# Substitutions in a minibinder against an HPt domain-containing protein

The target is an HPt domain-containing protein from Bdellovibrionota.

Target sequence: MSEFDLKIKEFIEELGGFAETAERTLAEIEKDLLGNKEKFSVFFERMVAIRGTAQQLNLPAVAQIAKLGEEISVKARTAETRPQIRKCVGSLWDALTTIKYLLEHYTEKTTEEQDILVHRLEATLKAMGGARPSVDASEIDQLLKQRR

Starting binder sequence: EDLEDDFERLEDDVDDVDDDDEDATRRRLRPLFPAFFLILLEALNKVSKRASREVLRLYFDERDEIFEDDDIERIARKFRRLIERAARILAAA

Structure prediction before any mutation:
Amino acid sequence: MSEFDLKIKEFIEELGGFAETAERTLAEIEKDLLGNKEKFSVFFERMVAIRGTAQQLNLPAVAQIAKLGEEISVKARTAETRPQIRKCVGSLWDALTTIKYLLEHYTEKTTEEQDILVHRLEATLKAMGGARPSVDASEIDQLLKQRR
Amino acid sequence: EDLEDDFERLEDDVDDVDDDDEDATRRRLRPLFPAFFLILLEALNKVSKRASREVLRLYFDERDEIFEDDDIERIARKFRRLIERAARILAAA
């Protein structure tokens, strides 16, 4: 087993931990969609961690899906209706399931699954009232301070 | 070990959902959606590209409609139908 393969395996275990926290957070949000939607910030933080690690490992499909999960999480915090929040939660569950699948199959080509999911996540962002979620520079600075 | 056994088990789990307590019923039904999606992802490695696209488009189109519903009995019926339709597409491939 190469040094790179050992490094990938270690990071995949780390990503599994981030994904587990994200799953528990989504389950908490589902218990009270309007009352718990602030917890999308915890999900956002896990997706940022997944994306950063995936970029380090040159796993661009995982990073792309995690980035879309970040964007959906930001829009979900401002959603005003239970159906909108449910749509975001469902899309985030699909993103997590796909990330776990891609990590288990990181040596295989799975681009068809990626393309379909990416298009679906982009459609969710569009339905949330914008073709592109906008995160102000000040919001980014605040989030980065939280990640210290 | 095959897809038919996986889909049948999932359909049985949907049918076993108790409707006396709506919140408890939702909690039992919720984990079945990602379990179904994982079955679809694993199946797509074994079928044609066309069948893969058809079943995933069906899943995404119907899942959003199902999740927008507030009636738990209607959600369970729609989800069961979605599983059956996906199974037919994959069996024909």
């Amino acid at each position: 087993m190469s040094e790179f393969d050992l490094k990938i395996k270690e990071f995949i275990e780390e990503l599994g931990g981030f994904a587990e926290t994200a799953e528990r957070t989504l389950a908490e949000i589902e218990k009270d969609l309007l009352g718990n939607k602030e917890k999308f910030s915890v999900f956002f933080e896990r997706m940022v961690a997944i994306r950063g690690t995936a970029q380090q490992l040159n796993l661009p499909a995982v990073a792309q899906i995690a980035k879309l999960g970040e964007e959906i999480s930001v829009k979900a915090r401002t959603a005003e209706t239970r159906p909108q929040i449910r749509k975001c939660v469902g899309s985030l569950w699909d993103a997590l399931t796909t990330i776990k699948y891609l990590l288990e199959h990181y040596t295989e080509k799975t681009t068809e699954e990626q393309d379909i999911l990416v298009h679906r996540l982009e459609a969710t962002l569009k339905a949330m009232g914008g073709a592109r979620p906008s995160v102000d520079a000040s919001e980014i600075d605040q989030l980065l301070k939280q990640r210290r | 070990e095959d897809l038919e056994d996986d889909f049948e088990r999932l359909e049985d789990d949907v049918d076993d959902v108790d409707d006396d307590d709506e919140d408890a019923t939702r909690r039992r039904l919720r984990p079945l959606f990602p379990a179904f999606f994982l079955i679809l992802l694993e199946a797509l490695n074994k079928v044609s590209k066309r069948a893969s696209r058809e079943v995933l488009r069906l899943y995404f189109d119907e899942r959003d409609e199902i999740f927008e519903d507030d009636d738990i009995e209607r959600i369970a019926r729609k989800f069961r139908r979605l599983i059956e339709r996906a199974a037919r597409i994959l069996a024909a491939a």

All structures and binding changes described here are computational predictions, not laboratory measurements.

1. Leu41Arg/Asp64Glu is predicted to be severely damaging, and the variant cannot be placed reliably on the target. In the starting binder, Leu41 of helix 2 rests against target Tyr101 and Glu113, while Asp64 of helix 3 forms salt bridges with target Lys87 and Arg120. Arginine may fit the leucine site poorly, or glutamate's extra length may misplace the charge. The starting design remains the parent sequence.

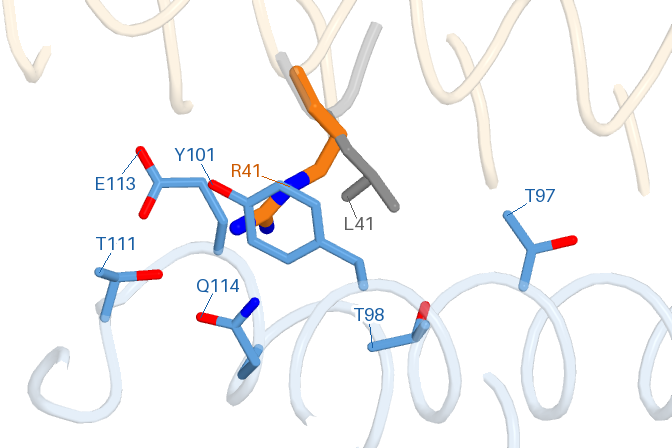
Leu41Arg near target Thr97, Tyr101 and Glu113, with the old side chain gray, the new one orange and target residues blue. Dashes in these pictures mark polar contacts in a single prediction; the text counts only contacts that most of the models share.

2. For Asn45Asp/Phe60Tyr/Phe67Leu, the predicted effect is strongly negative, with no dependable binding pose. In the parent sequence, Asn45 of helix 2 hydrogen-bonds to target Tyr101. In helix 3, Phe60 lies against target Ile116, Leu117 and Arg120, and Phe67 grazes target Arg86 and Gly90. Adding a hydroxyl to that largely nonpolar Phe60 contact could be costly, though the other substitutions may contribute.

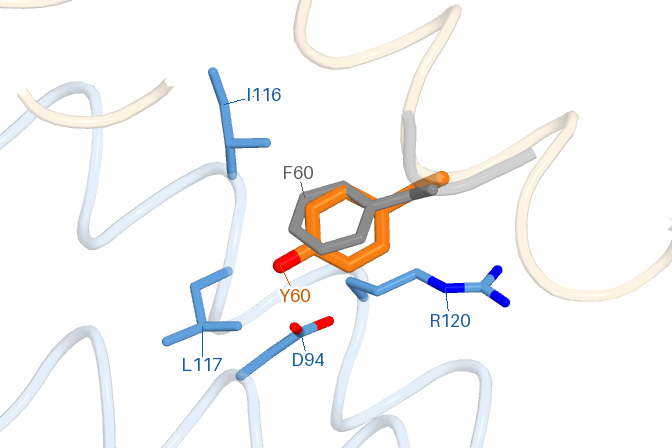
Phe60Tyr laid onto the parent pose, near target Ile116, Leu117 and Arg120.

3. Arg30Asn/Phe60Asp is predicted to be very damaging, and the model finds no convincing complex. Arg30, in helix 2, normally contacts target Ala27 and Glu30, which the shorter asparagine may not reach. Aspartate at 60 would replace an aromatic ring with a charge that is expensive to bury beside target Ile116 and Leu117.

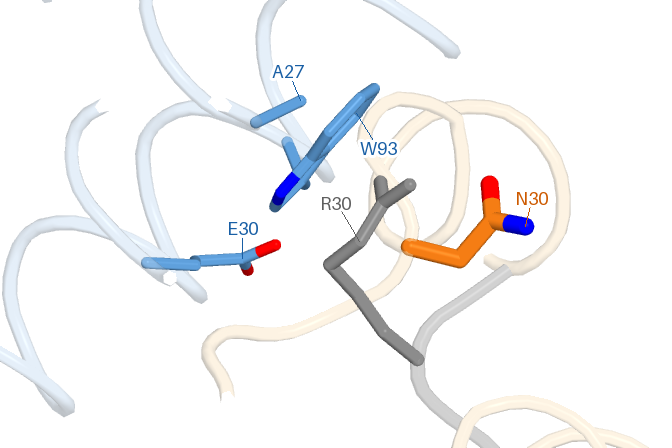
Arg30Asn laid onto the parent pose, near target Ala27, Glu30 and Trp93.

4. Arg26Gln/Arg63Gln has a large negative predicted effect and leaves the pose uncertain. Arg26 of helix 2 sits near target Arg86, so neutralizing it might relieve repulsion. Arg63 of helix 3 also has a like-charged neighbour, target Arg120, but it forms a salt bridge with target Asp94 and a hydrogen bond to the backbone of target Gly90. Losing that charge pair plausibly outweighs any relief.

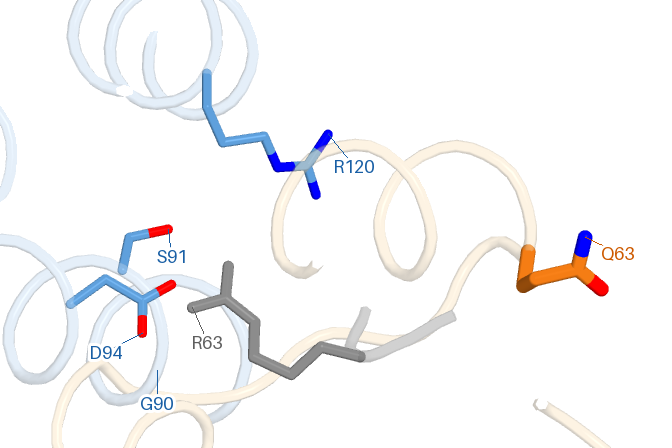
Arg63Gln laid onto the parent pose, near target Gly90, Asp94 and Arg120.

5. The predicted effect of Phe37Ile/Leu56Gln is strongly negative, with no trustworthy placement of the binder. Phe37 of helix 2 covers target Asp94 and Thr97, and Leu56 of helix 3 meets target Ile116. One substitution shrinks a nonpolar side chain and the other makes one polar, so both may erode the hydrophobic contact.

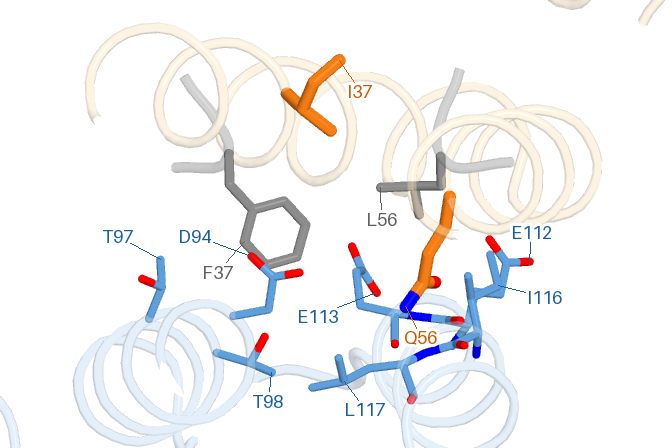
Phe37Ile and Leu56Gln laid onto the parent pose, near target Asp94, Thr97, Ile116 and Leu117.

6. Thr25Ala/Arg57Tyr/Glu68Leu is predicted to be highly advantageous and becomes the parent sequence. Position 25, in helix 2, has no lasting target contact before or after. In helix 3, Tyr57 lies against target Arg120, where Arg57 had no regular partner, and position 68 trades target Pro83 for Lys87. Arginine and lysine have long aliphatic stems that can support aromatic or hydrophobic partners. That may explain a gain despite the loss of binder Arg63's hydrogen bond to target Gly90, but no substitution is isolated.

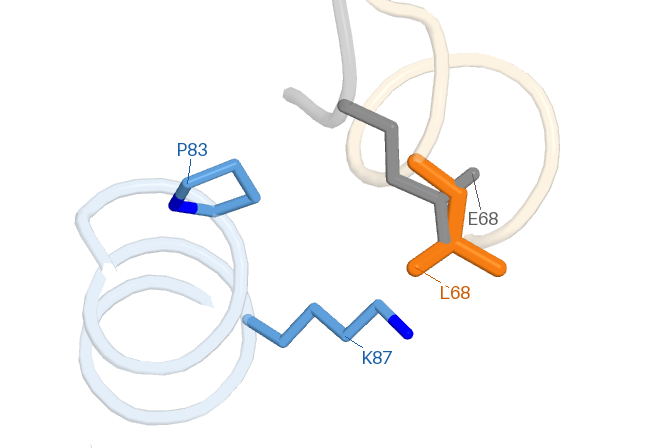
Glu68Leu beside target Pro83 and Lys87.

7. Phe37Leu/Leu44Val is predicted to be damaging. Leu37 still meets target Asp94 and Thr97 but misses target Leu117, which Phe37 reaches in the parent sequence. Val44, in helix 2, touches target Glu113, where Leu44 now has no persistent contact. Other contacts rearrange: binder Leu41 and Leu56 also lose target Leu117, and binder Phe60 trades target Leu121 for Asp94. Poorer coverage of these target leucines is a likely cost.

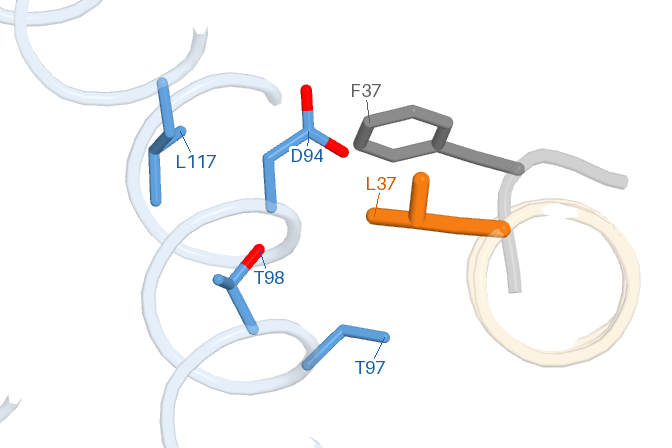
Phe37Leu near target Asp94, Thr97, Thr98 and Leu117.

8. With Leu44Val/Asn45Arg, the predicted effect is sharply negative and no reliable pose emerges. In the parent sequence, Leu44 has no lasting target contact and Asn45 only brushes target Tyr101 and Glu108, so lost contacts explain little. Valine, present in the previous variant too, favors helices less than leucine and may disturb helix 2.

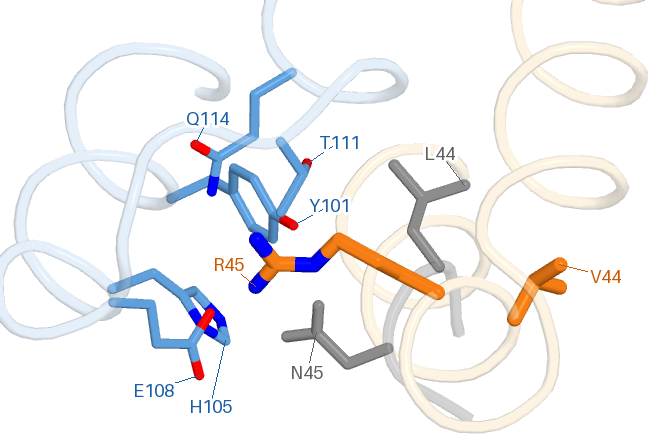
Leu44Val and Asn45Arg laid onto the parent pose, near target Tyr101, His105 and Glu108.

9. Phe33Arg/Asn45Arg is predicted to be advantageous and is carried forward. Where Phe33 of helix 2 had no consistent partner, Arg33 lies over target Gly90, hydrogen-bonds to its backbone and forms a salt bridge with target Asp94. Arg45 extends along target Tyr101 and His105 to pair with Glu108. Both long, cationic side chains thus find an acidic partner. Asn45Arg also appears in variant 8, so its effect seems to depend on its companion, and neither arginine can take sole credit.

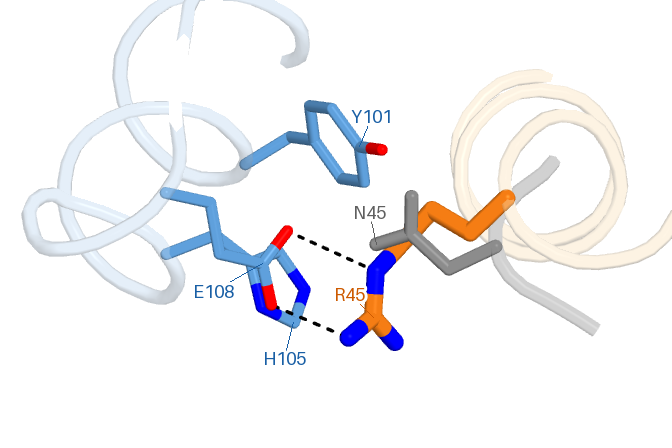
Asn45Arg beside target Tyr101, His105 and Glu108.

10. Glu42Ser/Phe67Val has a strongly negative predicted effect, and the parent sequence stands. Glu42 of helix 2 contacts target Tyr101 and hydrogen-bonds to target His105, whereas the short serine only skims Tyr101. Val67 gives up Phe67's faint contact with target Arg86. The binder shifts, separating its Arg33 from target Gly90 and its Phe37 from target Leu117, which suggests that one or both original residues help to position it.

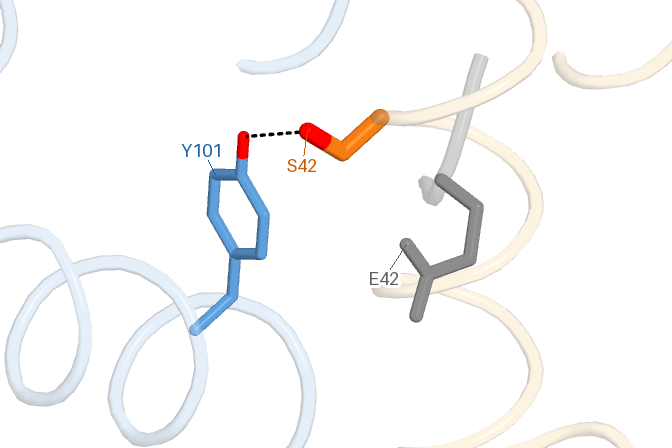
Glu42Ser near target Tyr101, with the parent binder laid onto the new pose.

11. For Asp2Ser/Pro34Ser, the predicted effect is positive, and this variant becomes the parent sequence. Position 2, in the N-terminal loop, stays clear of the target. Pro34 rested on target Trp93, while Ser34 only lightly meets Trp93 and Thr97, and binder Arg26 gains contact with target Arg86. The contacts do not clearly explain the gain. Removing a proline may let helix 2 settle better.

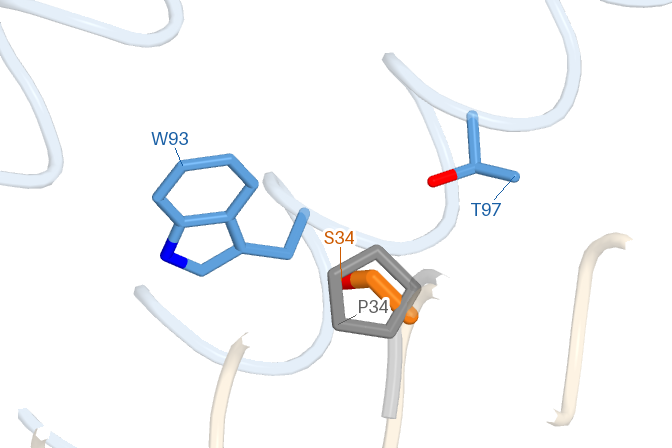
Pro34Ser beside target Trp93 and Thr97.

12. Phe37Leu/Phe60Leu is predicted to be severely damaging. Leu37 preserves the contacts with target Asp94 and Thr97. Phe60, however, spans target Arg120, Leu121 and Thr124 in the parent sequence, and Leu60 retains only Arg120. Binder Leu41 and Glu42 also lose their hydrogen bonds to target Tyr101 and His105, respectively, and new contacts elsewhere do not compensate. Leucine seems too small at one or both aromatic positions.

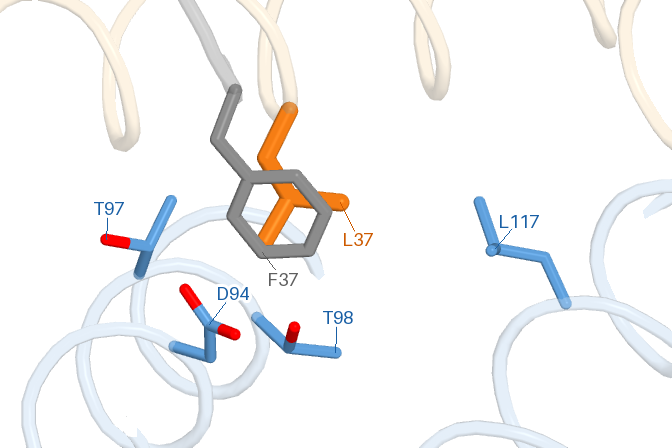
Phe37Leu near target Asp94, Thr97, Thr98 and Leu117.

13. The predicted effect of Pro31Lys/Glu42Leu is large and negative. Neither residue at position 31, in helix 2, engages the target. Leu42 keeps the contact with target Tyr101 but cannot hydrogen-bond to target His105. Together with variant 10, this suggests that position 42 needs both reach and a polar tip, although replacing Pro31 could also alter the helix.

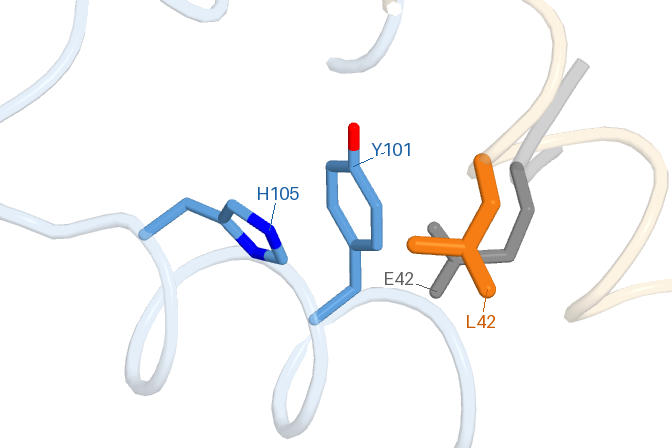
Glu42Leu beside target Tyr101 and His105.

14. Glu4Ala/Ile66Ala is predicted to be very damaging, leaving no well-defined complex. Neither Glu4 of helix 1 nor Ile66 of helix 3 has a persistent target contact, so the interface offers no explanation. The binder's own fold may suffer, perhaps from losing the isoleucine's bulk.

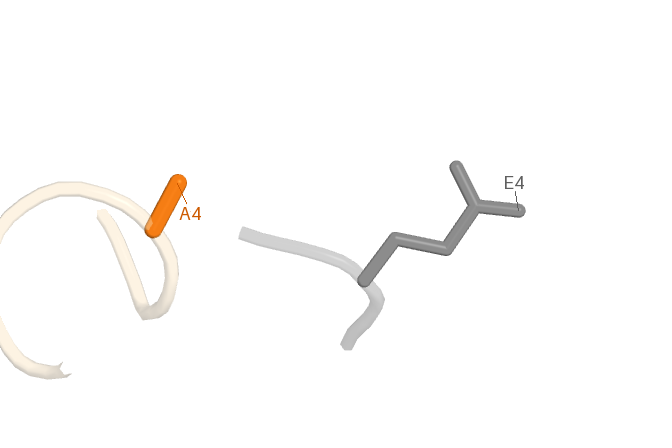
Glu4Ala laid onto the parent pose, with no target residue close enough to be drawn.

15. Arg33Phe/Leu41Ile has a strongly negative predicted effect. Restoring phenylalanine removes the contact with target Gly90 and the salt bridge with target Asp94. Leu41 reaches target Thr97, Tyr101 and Leu117 and makes a backbone hydrogen bond with Tyr101, while the beta-branched Ile41 keeps only nonpolar contact with Tyr101. The binder moves, and its Arg45 no longer lies along target Tyr101 and His105, though it gains a hydrogen bond to Tyr101. Either substitution could drive the loss.

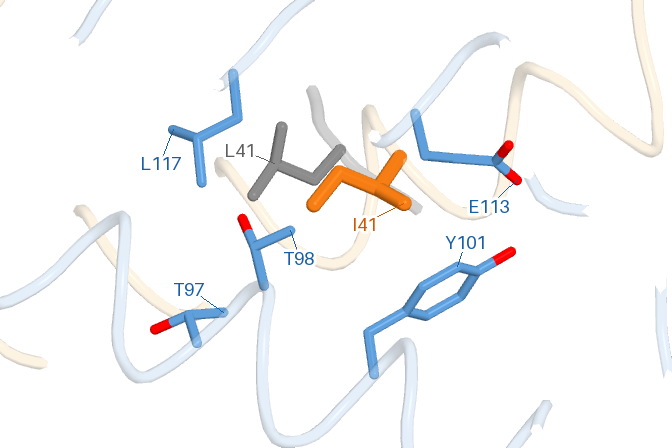
Leu41Ile near target Thr97, Tyr101 and Leu117.

16. Leu41Phe/Lys49Ile is predicted to be highly damaging. Phe41 meets target Thr98, Tyr101 and Glu113, giving up Thr97, Leu117 and the backbone hydrogen bond. Ile49, in helix 3, still touches target Glu112 but cannot form Lys49's salt bridge. New polar contacts from binder Glu22, Arg33 and Ser34 do not offset the changes. The site at 41 may suit leucine's shape better than a larger ring, though the lost charge pair could matter as much.

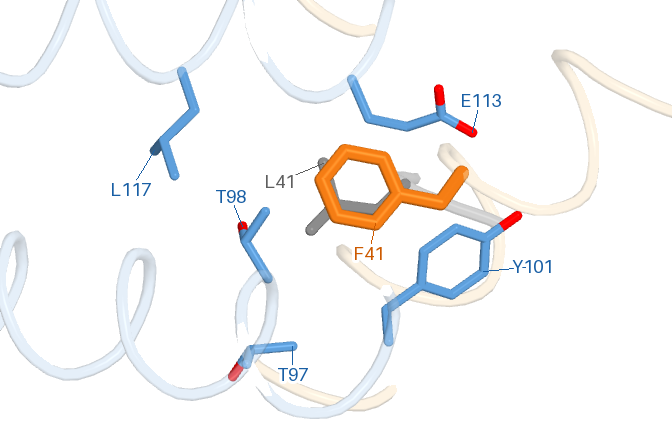
Leu41Phe near target Thr97, Thr98, Tyr101, Glu113 and Leu117.

17. For Leu56Gln/Phe60Tyr, the predicted effect is strongly negative. Gln56 keeps target Ile116 but loses Leu117. Tyr60 contacts target Ile116 and Arg120, with a backbone hydrogen bond to the latter, but leaves Leu121 and Thr124. Binder Leu68 also parts from target Lys87. As in variants 2 and 5, added polarity appears poorly suited to this nonpolar stretch of the target.

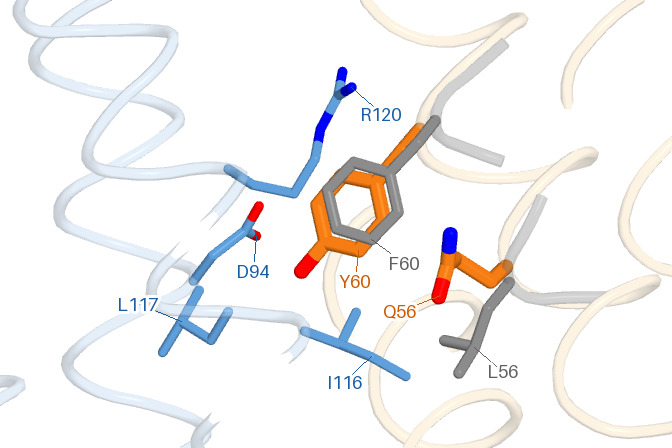
Leu56Gln and Phe60Tyr near target Ile116, Leu117 and Arg120, with the parent binder laid onto the new pose.

The best design overall is variant 11, which carries Asp2Ser/Thr25Ala/Phe33Arg/Pro34Ser/Asn45Arg/Arg57Tyr/Glu68Leu. It is predicted to be a large improvement on the start, and its interface is modelled with confidence.

Final binder sequence: ESLEDDFERLEDDVDDVDDDDEDAARRRLRPLRSAFFLILLEALRKVSKRASREVLYLYFDERDEIFLDDDIERIARKFRRLIERAARILAAA

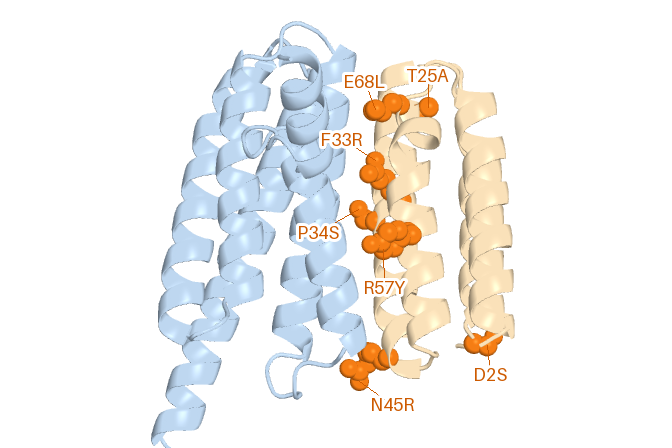
The final complex, with the target pale blue, the binder pale orange and side chains that differ from the start shown as orange spheres.

Every variant combines substitutions, so preferences at single positions are inferences. The predictions favor a hydrophobic center contributed by binder helices 2 and 3: Phe37 over target Asp94 and Thr97, Leu41 among target Thr97, Tyr101 and Leu117, Leu56 against target Ile116 and Leu117, and Phe60 across target Arg120, Leu121 and Thr124. Binder Tyr57 and Leu68 extend this coverage to target Arg120, Arg86 and Lys87.

Around that center, the predictions favor complementary polar side chains. Target Asp94 takes salt bridges from binder Arg33 and Arg63 and a hydrogen bond from binder Tyr59. Binder Arg30, Arg45 and Lys49 pair with target Glu30, Glu108 and Glu112, respectively. Binder Asp61 and Asp64 meet target Arg120 and Lys87, and binder Glu42 hydrogen-bonds to target His105.

The predictions argue against shrinking binder Phe37 or Phe60, adding polarity at 56 or 60, reshaping Leu41, and removing the charges at 33, 42, 49 or 63. They also suggest caution with binder Glu4, Leu44, Ile66 and Phe67, which make little or no target contact but are replaced only in variants predicted to be damaging.